The starting design is a 66-residue minibinder, a long N-terminal loop followed by two helices, set against an N-acetyltransferase from Alcaligenaceae.

Target sequence: MLFTDDSVIGPWVCERVGGIWPQGRGKAIGRIRDGRIVGGILYEDFNGANVMCHIAGDGPHWLNKEFLWAIFHYPFEYLKATRMTAPVASVNGPCRKFVEHLGFVEECAMKDAHPQGDIIIYRMLATDCRWLELKNGKR

Starting design: ENSFSLLGSNGSGSSDEDSEEMERYMEMLEEMAEEIIRRQKENGELTWEELDEIEAEYLRRFEESN

Co-folded model of the target and the binder:
């Protein structure tokens, strides 16, 4: 089940990504299963073109079709963003593979921007997003 | 708990088993998405019920192969 209370999902994501919850400036979408938050995405710093995102999940099976639909339709269809940016710690090989599976492409590295190494900047252009071909289900 | 997070050094704290399982799961989701898109191009928009049925089939096949 999707869950869109920013005050609940935002802190949940920030706790896992090691960031600061941007009270009043962030938007978040989560998934709840069996009464528990299993995944979340935090969007921040939308400037009319780009939106930053941070994704976290518990275990390997927290995504589903509805959550994938929401993750990409909110920024590209609702916000009208032209791109999403996902920063990933260079030492986090599993999450780098994960975002690449979503269709994010490495754009650059911010050297020494993470306590354990670099931050790798991944991009998703609206024109390259395969998930936008998923349409919201008809009633 | 086993969590995936983009910025955390603890995101790499997933076990090798969980990382491999996530990889297989993502491959299944990609295949499912390709099938949904194919049907949408052929038949137009699908209902949520039709989307749920496709997802259930892919999950069942995924679980049977593991």
């Amino acid at each position: 089940m999707l869950f869109t209370d920013d005050s609940v999902i935002g802190p949940w994501v920030c706790e896992r990504v090691g960031g600061i919850w941007p009270q009043g400036r962030g938007k978040a979408i989560g998934r709840i299963r069996d009464g528990r938050i299993v995944g979340g995405i935090l969007y921040e710093d939308f400037n009319g073109a780009n939106v930053m995102c941070h994704i976290a999940g518990d275990g390997p099976h927290w995504l589903n079709k509805e959550f994938l639909w929401a993750i990409f339709h909110y920024p590209f269809e609702y916000l009208k963003a032209t791109r999403m940016t996902a920063p990933v710690a260079s030492v986090n090989g599993p999450c780098r593979k994960f975002v690449e599976h979503l269709g994010f492409v490495e754009e650059c590295a911010m050297k020494d921007a993470h306590p354990q190494g670099d931050i790798i900047i991944y991009r998703m252009l609206a024109t390259d997003c395969r998930w936008l071909e998923l349409k919201n289900g008809k009633r | 708990e086993n969590s995936f997070s983009l910025l955390g050094s603890n995101g790499s704290g997933s076990s090798d088993e969980d990382s491999e399982e996530m990889e297989r799961y993502m491959e299944m989701l990609e295949e499912m998405a390709e099938e949904i898109i194919r049907r949408q191009k052929e038949n137009g928009e699908l209902t949520w019920e039709e989307l749920d049925e496709i997802e259930a089939e892919y999950l069942r096949r995924f679980e049977e192969s593991n």

Effects on binding are judged in silico, so structures and outcomes alike are computed rather than measured.

The binder's loop runs along a target strand, with F4 and L6 making backbone hydrogen bonds to target G57 and I55. On helix 1, binder M22, Y25, M26 and L29 cover a largely hydrophobic patch formed by the target's P60, H61, W62, L63, L68, F98 and L102. The end of that helix meets target R130 through K135, while binder helix 2 sets D52 and E55 against target K65.

Every edit is to the binder. Each mutant is made from, and compared with, the best design so far, called the template.

## Mutant 1: G8A and W48E

Binder G8, in the loop, only grazes the target. Binder W48, on helix 2, rests against target K65, N136 and G137 and hydrogen-bonds to the backbone of G137 and K138.

The calculation favors the pair, which becomes the template. A8 has no steady contact, E48 hydrogen-bonds to the backbone of target N136, and binder L29 gains packing on target W131. Alanine may restrain the loop, and glutamate may suit the lysine-rich surroundings, but neither edit can be credited alone.

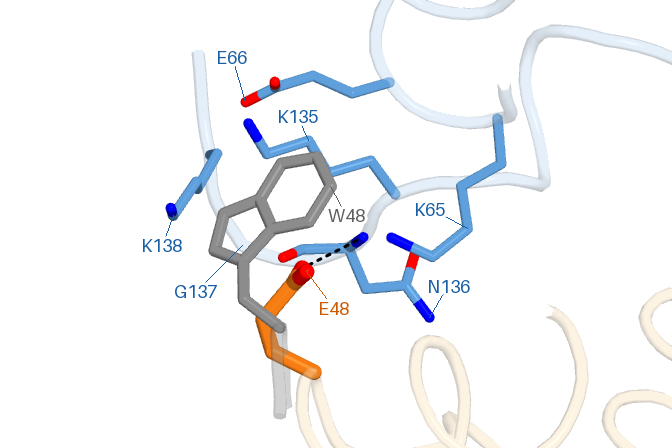
W48E near target K65, N136, G137 and K138, with the old side chain gray, the new one orange and target residues blue. These views use one predicted model apiece and draw its polar contacts as dashes; the description keeps to bonds found in a majority of the models.

## Mutant 2: N2L and F62L

Binder N2 has no steady contact in the template, while F62 on helix 2 lies against target H61.

This mutant is strongly disfavored, and the model cannot place it with confidence. Losing an aromatic partner for H61 could matter, as could a greasy side chain at the binder's tip, but the two are not separated.

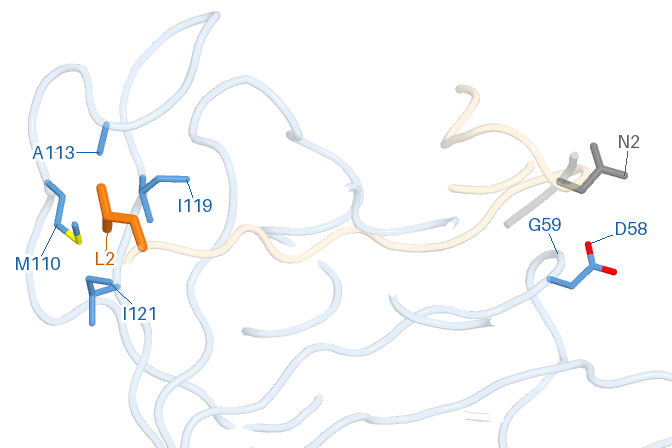
N2L, laid onto the template's pose, near target D58, G59 and I119.

## Mutant 3: F4L and S9Y

Both edits fall in the binder's loop, where F4 now packs against target F98 and S9 brushes target R16.

The calculation is indifferent, and the template stays. L4 has no steady partner, but Y9 settles on target P94 and C95, and binder A8 reaches target F98. One set of hydrophobic contacts may simply replace another.

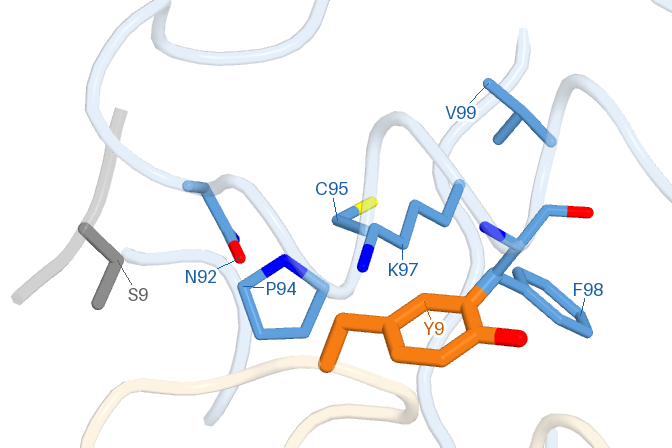
S9Y near target P94, C95 and F98, with the old binder laid onto the new pose.

## Mutant 4: M22H

Binder M22, on helix 1, nestles among target P60, W62 and F98.

Histidine is heavily disfavored by the calculation. It still touches P60 and W62 and adds a hydrogen bond to the P60 backbone, but it misses F98. The pose shifts, parting binder M26 from target L102 and binder L29 from target L68 and W131. A rigid, polar ring probably fills this hydrophobic site less well than flexible methionine.

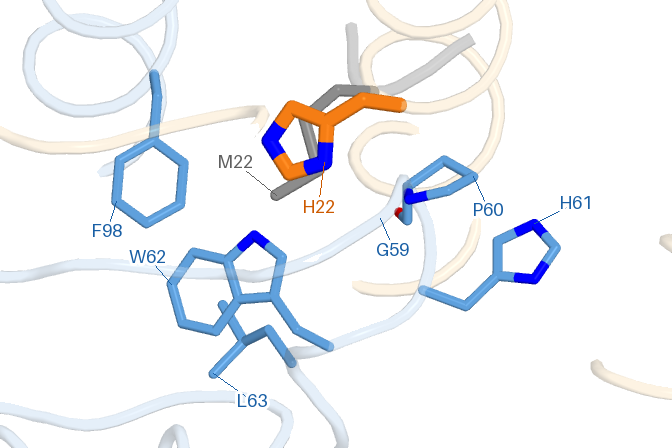
M22H among target P60, W62 and F98.

## Mutant 5: E48Y and E55A

On binder helix 2, E48 hydrogen-bonds to the backbone of target N136. E55 lies along target K65 and hydrogen-bonds to its backbone.

The calculation disfavors the pair by a wide margin. Y48 spreads over target G137, K138 and R139, while A55 hardly reaches K65. The binder moves, and its L29 leaves target L68 and W131. Removing two acids from a basic region is a plausible cause, though their shares are unknown.

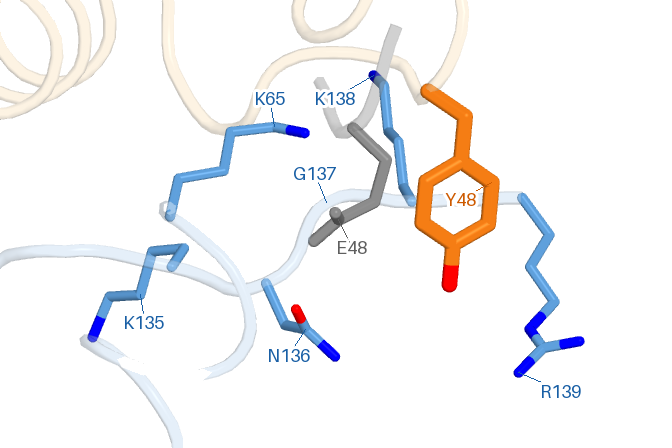
E48Y beside target N136, G137, K138 and R139.

## Mutant 6: S19T and E30A

On binder helix 1, S19 touches target P94. E30 hydrogen-bonds to target H101, packs against H101 and W131, and forms a salt bridge with target R130.

The result is strongly disfavored, with no reliable pose. Alanine cannot make the polar bonds of E30, and branched threonine suits helices poorly, so either edit could contribute.

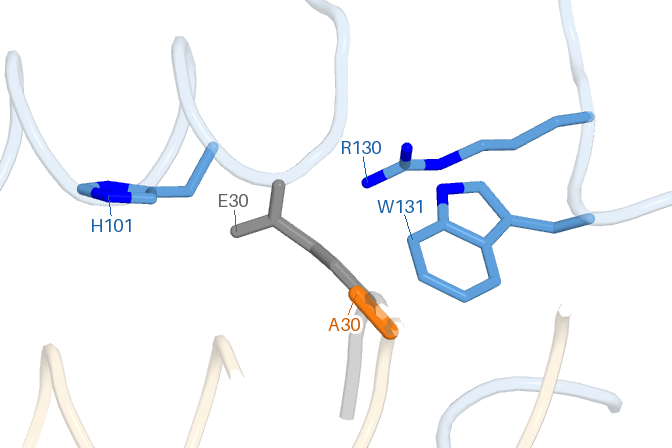
E30A facing target H101, R130 and W131.

## Mutant 7: G11P

Binder G11 sits in the loop without a lasting target contact.

Proline is disfavored here. It finds no partner either, and although binder F4 and L6 gain contacts, binder L29 loses target W131. Proline may restrict a backbone that needs to bend, but the contacts do not settle the cause.

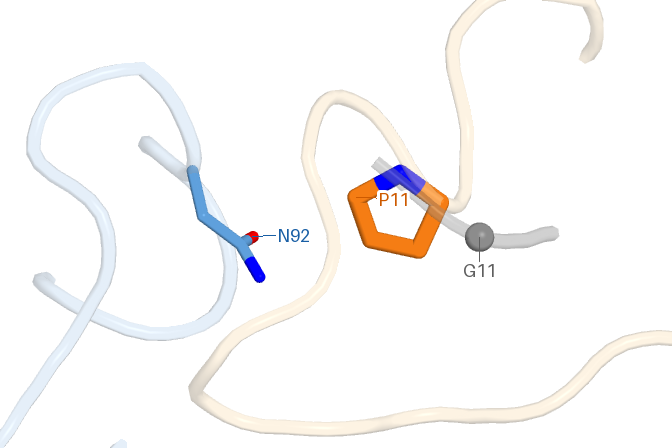
G11P near target N92, with the old binder laid onto the new pose.

## Mutant 8: E55Q

Binder E55 packs along target K65 and accepts a hydrogen bond from its backbone.

The calculation strongly disfavors glutamine and yields no trustworthy pose. Since the side chain keeps nearly the same size and shape, the lost negative charge is the likely reason. That also fits the result with alanine in mutant 5.

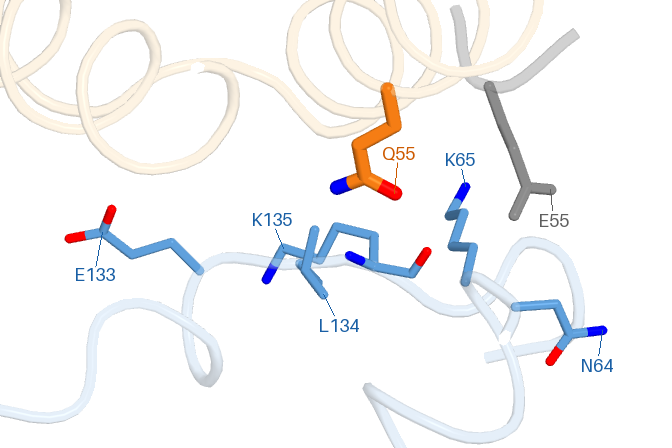
E55Q beside target N64, K65 and L134.

## Mutant 9: S9M

Binder S9 makes only glancing contact with target R16.

Methionine is sharply disfavored. M9 just grazes target G57, and the loop rearranges to bring binder F4 onto target H114 and P115. Binder L29 loses target W131, and binder E30 no longer packs on target H101. Bulk alone is a poor explanation, since tyrosine was tolerated alongside F4L.

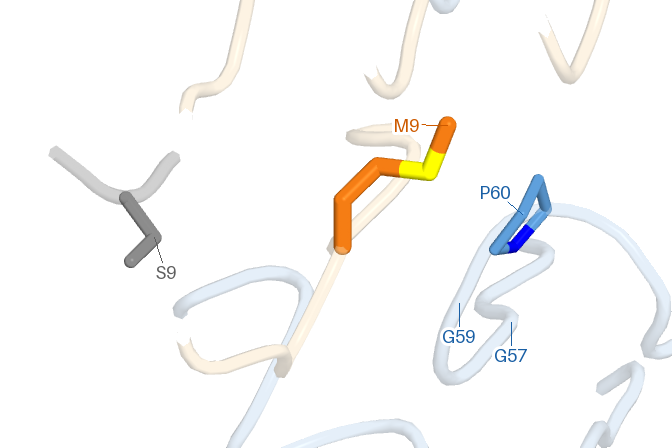
S9M near target G57, G59 and P60, with the old binder laid onto the new pose.

## Mutant 10: S9H

The same loop serine, at the edge of target R16, becomes histidine.

This too is disfavored by the calculation, though less severely. H9 holds no steady contact, the pose shifts, and binder L29 and E30 lose the same packing as with methionine. Position 9 may act indirectly, through how the loop lies.

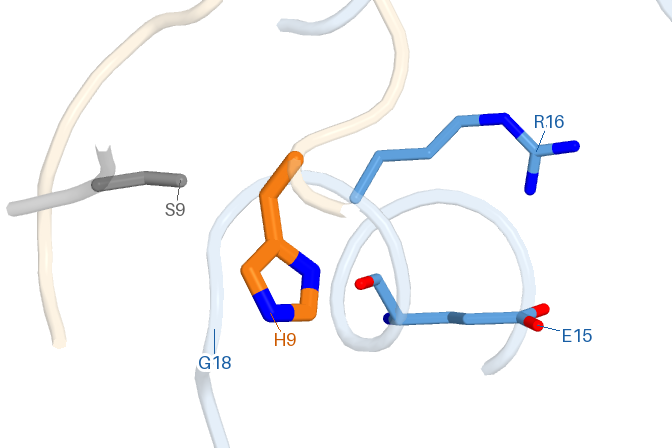
S9H near target E15, R16 and G18, with the old binder laid onto the new pose.

## Mutant 11: A8G and D52H

Binder A8, which has no steady contact, reverts to glycine. Binder D52, on helix 2, forms a salt bridge with target K65 in the template.

The calculation disfavors the combination. G8 only skims the target, and H52 has no stable partner. In the shifted pose, binder L51 stops packing on K65 and binder E55 loses its bond to the K65 backbone. The missing salt bridge is a likely cause, although the reversion may contribute.

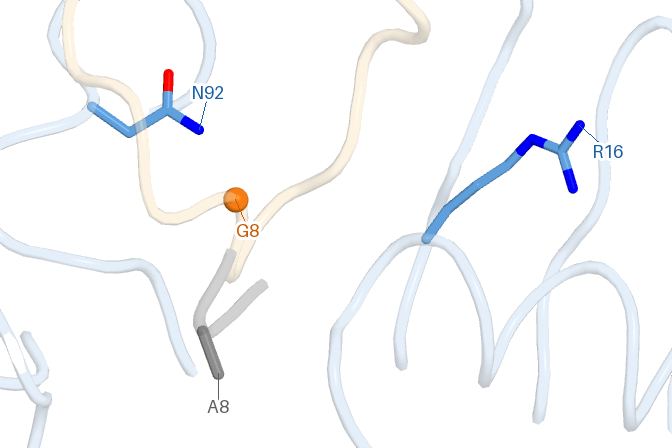
A8G near target R16 and N92, with the old binder laid onto the new pose.

## Mutant 12: S9G and E30I

Binder S9 lightly touches target R16, while binder E30 engages target H101, R130 and W131.

Together the edits are disfavored. G9 makes only faint contacts. I30 packs on target H101, L102 and W131 but makes no polar bonds, and the pose moves, costing binder M22, Y25 and M26 some of their hydrophobic contacts. As with alanine, losing the glutamate may matter, but again a second edit clouds the reading.

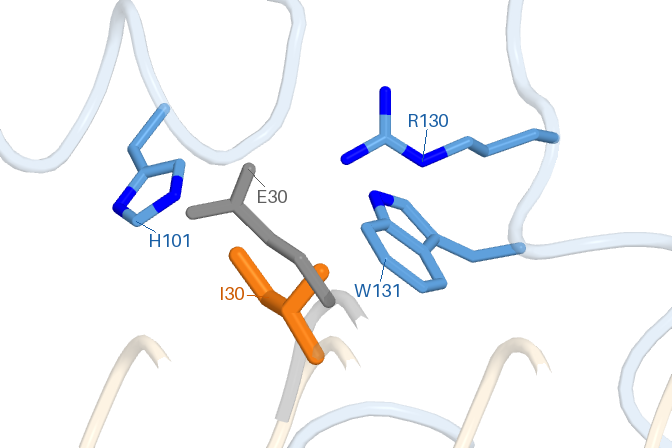
E30I against target H101, R130 and W131.

## Mutant 13: L6F and E55Q

In the template, binder L6 sits loosely near target I55, A89 and C95, and binder E55 holds target K65.

The pair is heavily disfavored and cannot be positioned reliably. E55Q did the same alone, so this shows only that phenylalanine at position 6 does not rescue it.

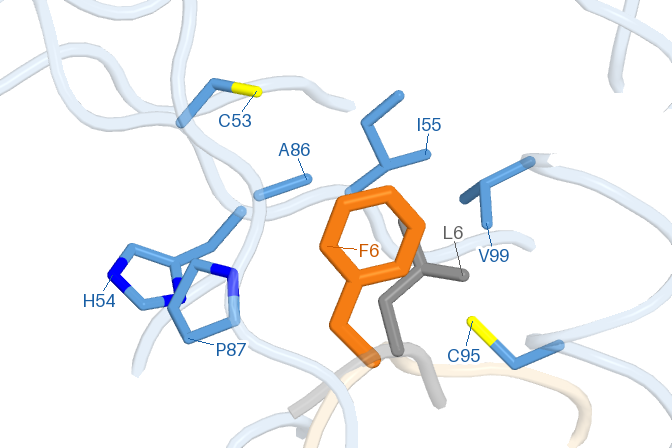
L6F near target H54, I55, P87 and C95.

## Mutant 14: E45D

Binder E45, in the turn between the helices, leans on target N136.

The shorter acid is disfavored by the calculation. D45 forms a salt bridge with target K135, and binder I37 and Q40 gain contacts, yet binder L29 loses target W131 and binder E30 stops packing on target H101. The gains near the turn may come at the expense of the middle of helix 1.

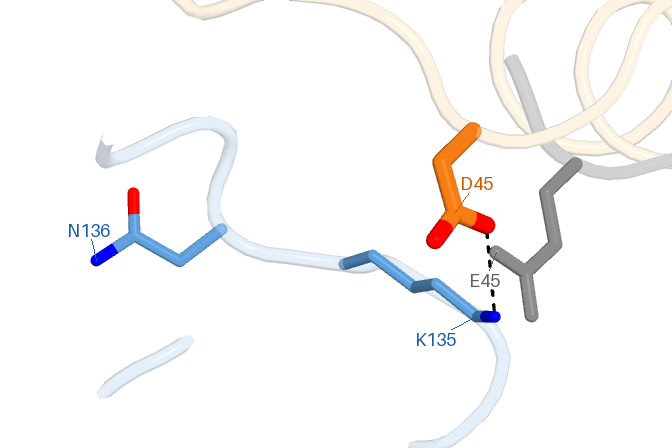
E45D beside target K135 and N136.

## Mutant 15: Q40K

Binder Q40, near the end of helix 1, hydrogen-bonds to both the backbone and the side chain of target E133.

The calculation favors lysine, and this mutant becomes the template. K40 keeps the backbone bond and forms a salt bridge with E133, while binder M32 gains packing on target L134. The benefit probably comes from adding a complementary charge while preserving an existing bond.

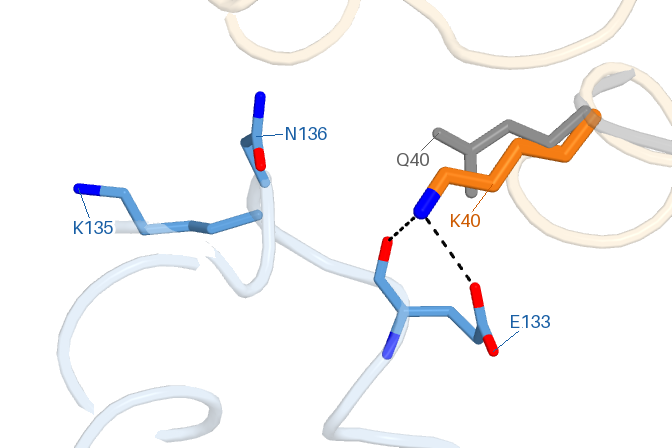
Q40K next to target E133, K135 and N136.

## Mutant 16: I36R

Binder I36, on helix 1, lies in light contact with target K65, E133 and L134.

Arginine is strongly disfavored, leaving the pose uncertain. Despite the nearby E133, a long cation may crowd this space or repel K65. It could also disturb packing between the binder's own helices.

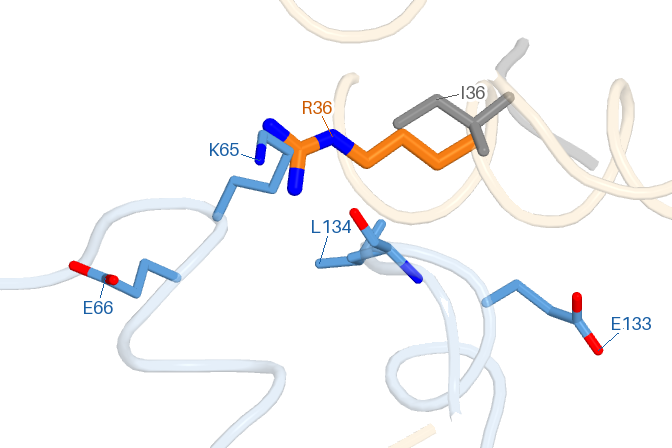
I36R, laid onto the template's pose, near target K65, E133 and L134.

## Mutant 17: N2G and E34D

Binder N2 just brushes target G18, and binder E34 on helix 1 is only loosely in touch with target R130.

The pair is neither favored nor disfavored, so the template stands. G2 has no steady contact, and D34 forms a salt bridge with R130. An ion pair at the rim may add little because water competes for both charges.

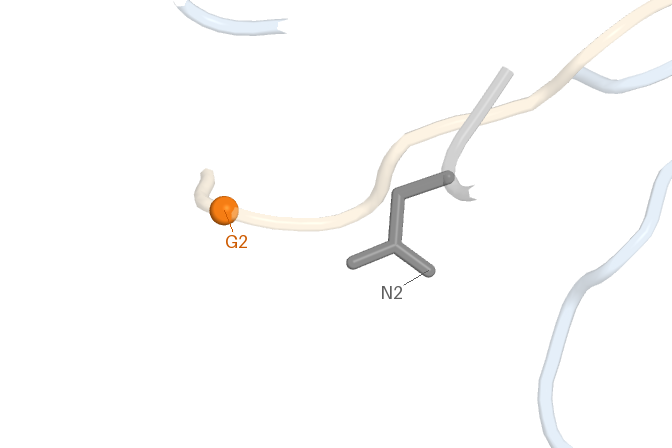
N2G, with the old binder laid onto the new pose and no target residue close enough to draw.

## Mutant 18: S9P and D18E

Binder S9 now grazes target N92, and binder D18, early in helix 1, grazes target P60.

The calculation registers essentially no change, and the edits are not kept. P9 has no lasting contact, while the longer E18 packs on P60. Either both effects are small or they cancel.

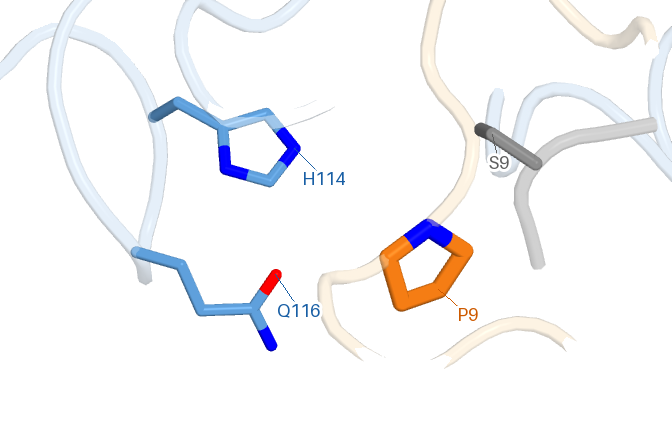
S9P near target H114 and Q116, with the old binder laid onto the new pose.

## The resulting design

The best design is mutant 15, carrying G8A, W48E and Q40K. The calculation strongly favors it over the start, and its interface is predicted with confidence.

Final design: ENSFSLLASNGSGSSDEDSEEMERYMEMLEEMAEEIIRRKKENGELTEEELDEIEAEYLRRFEESN

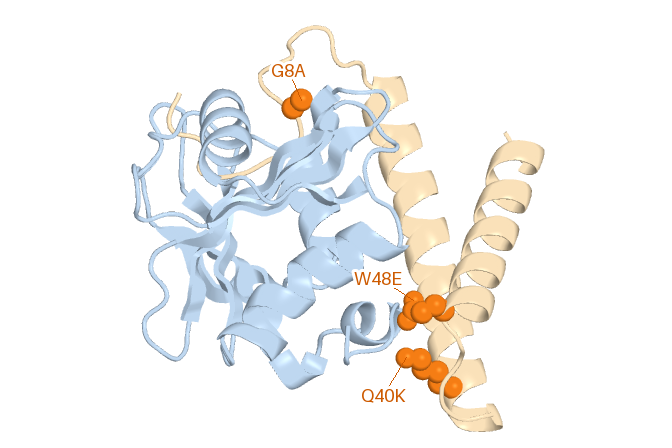
The whole final complex, with the target pale blue, the binder pale orange and side chains that differ from the start as orange spheres.

## What the target wants

The predictions favor a helix with hydrophobic side chains at binder positions 22, 25, 26 and 29, covering the target's P60 to L63, L68, F98 and L102. Methionine is preferred to histidine at 22. Packing of binder L29 on target W131 accompanies the first improvement and vanishes in many disfavored mutants, though it may be a sign of good seating rather than its cause.

Around this patch, the predictions favor matched charges. Target K65 calls for glutamate at binder 55 and probably aspartate at 52, while target E133 suits lysine at binder 40. Glutamate is also the better-supported choice at binder 30, facing target H101, and at 48, near target N136, though both were only changed in pairs.

The edits to avoid are neutralizing binder 55, placing arginine at 36 and shortening the acid at 45. The binder's loop also needs care, as proline at 11 and methionine or histidine at 9 are disfavored even though those positions make little contact. Throughout, a new hydrogen bond or salt bridge does not make up, in these predictions, for loosening helix 1 from the hydrophobic patch.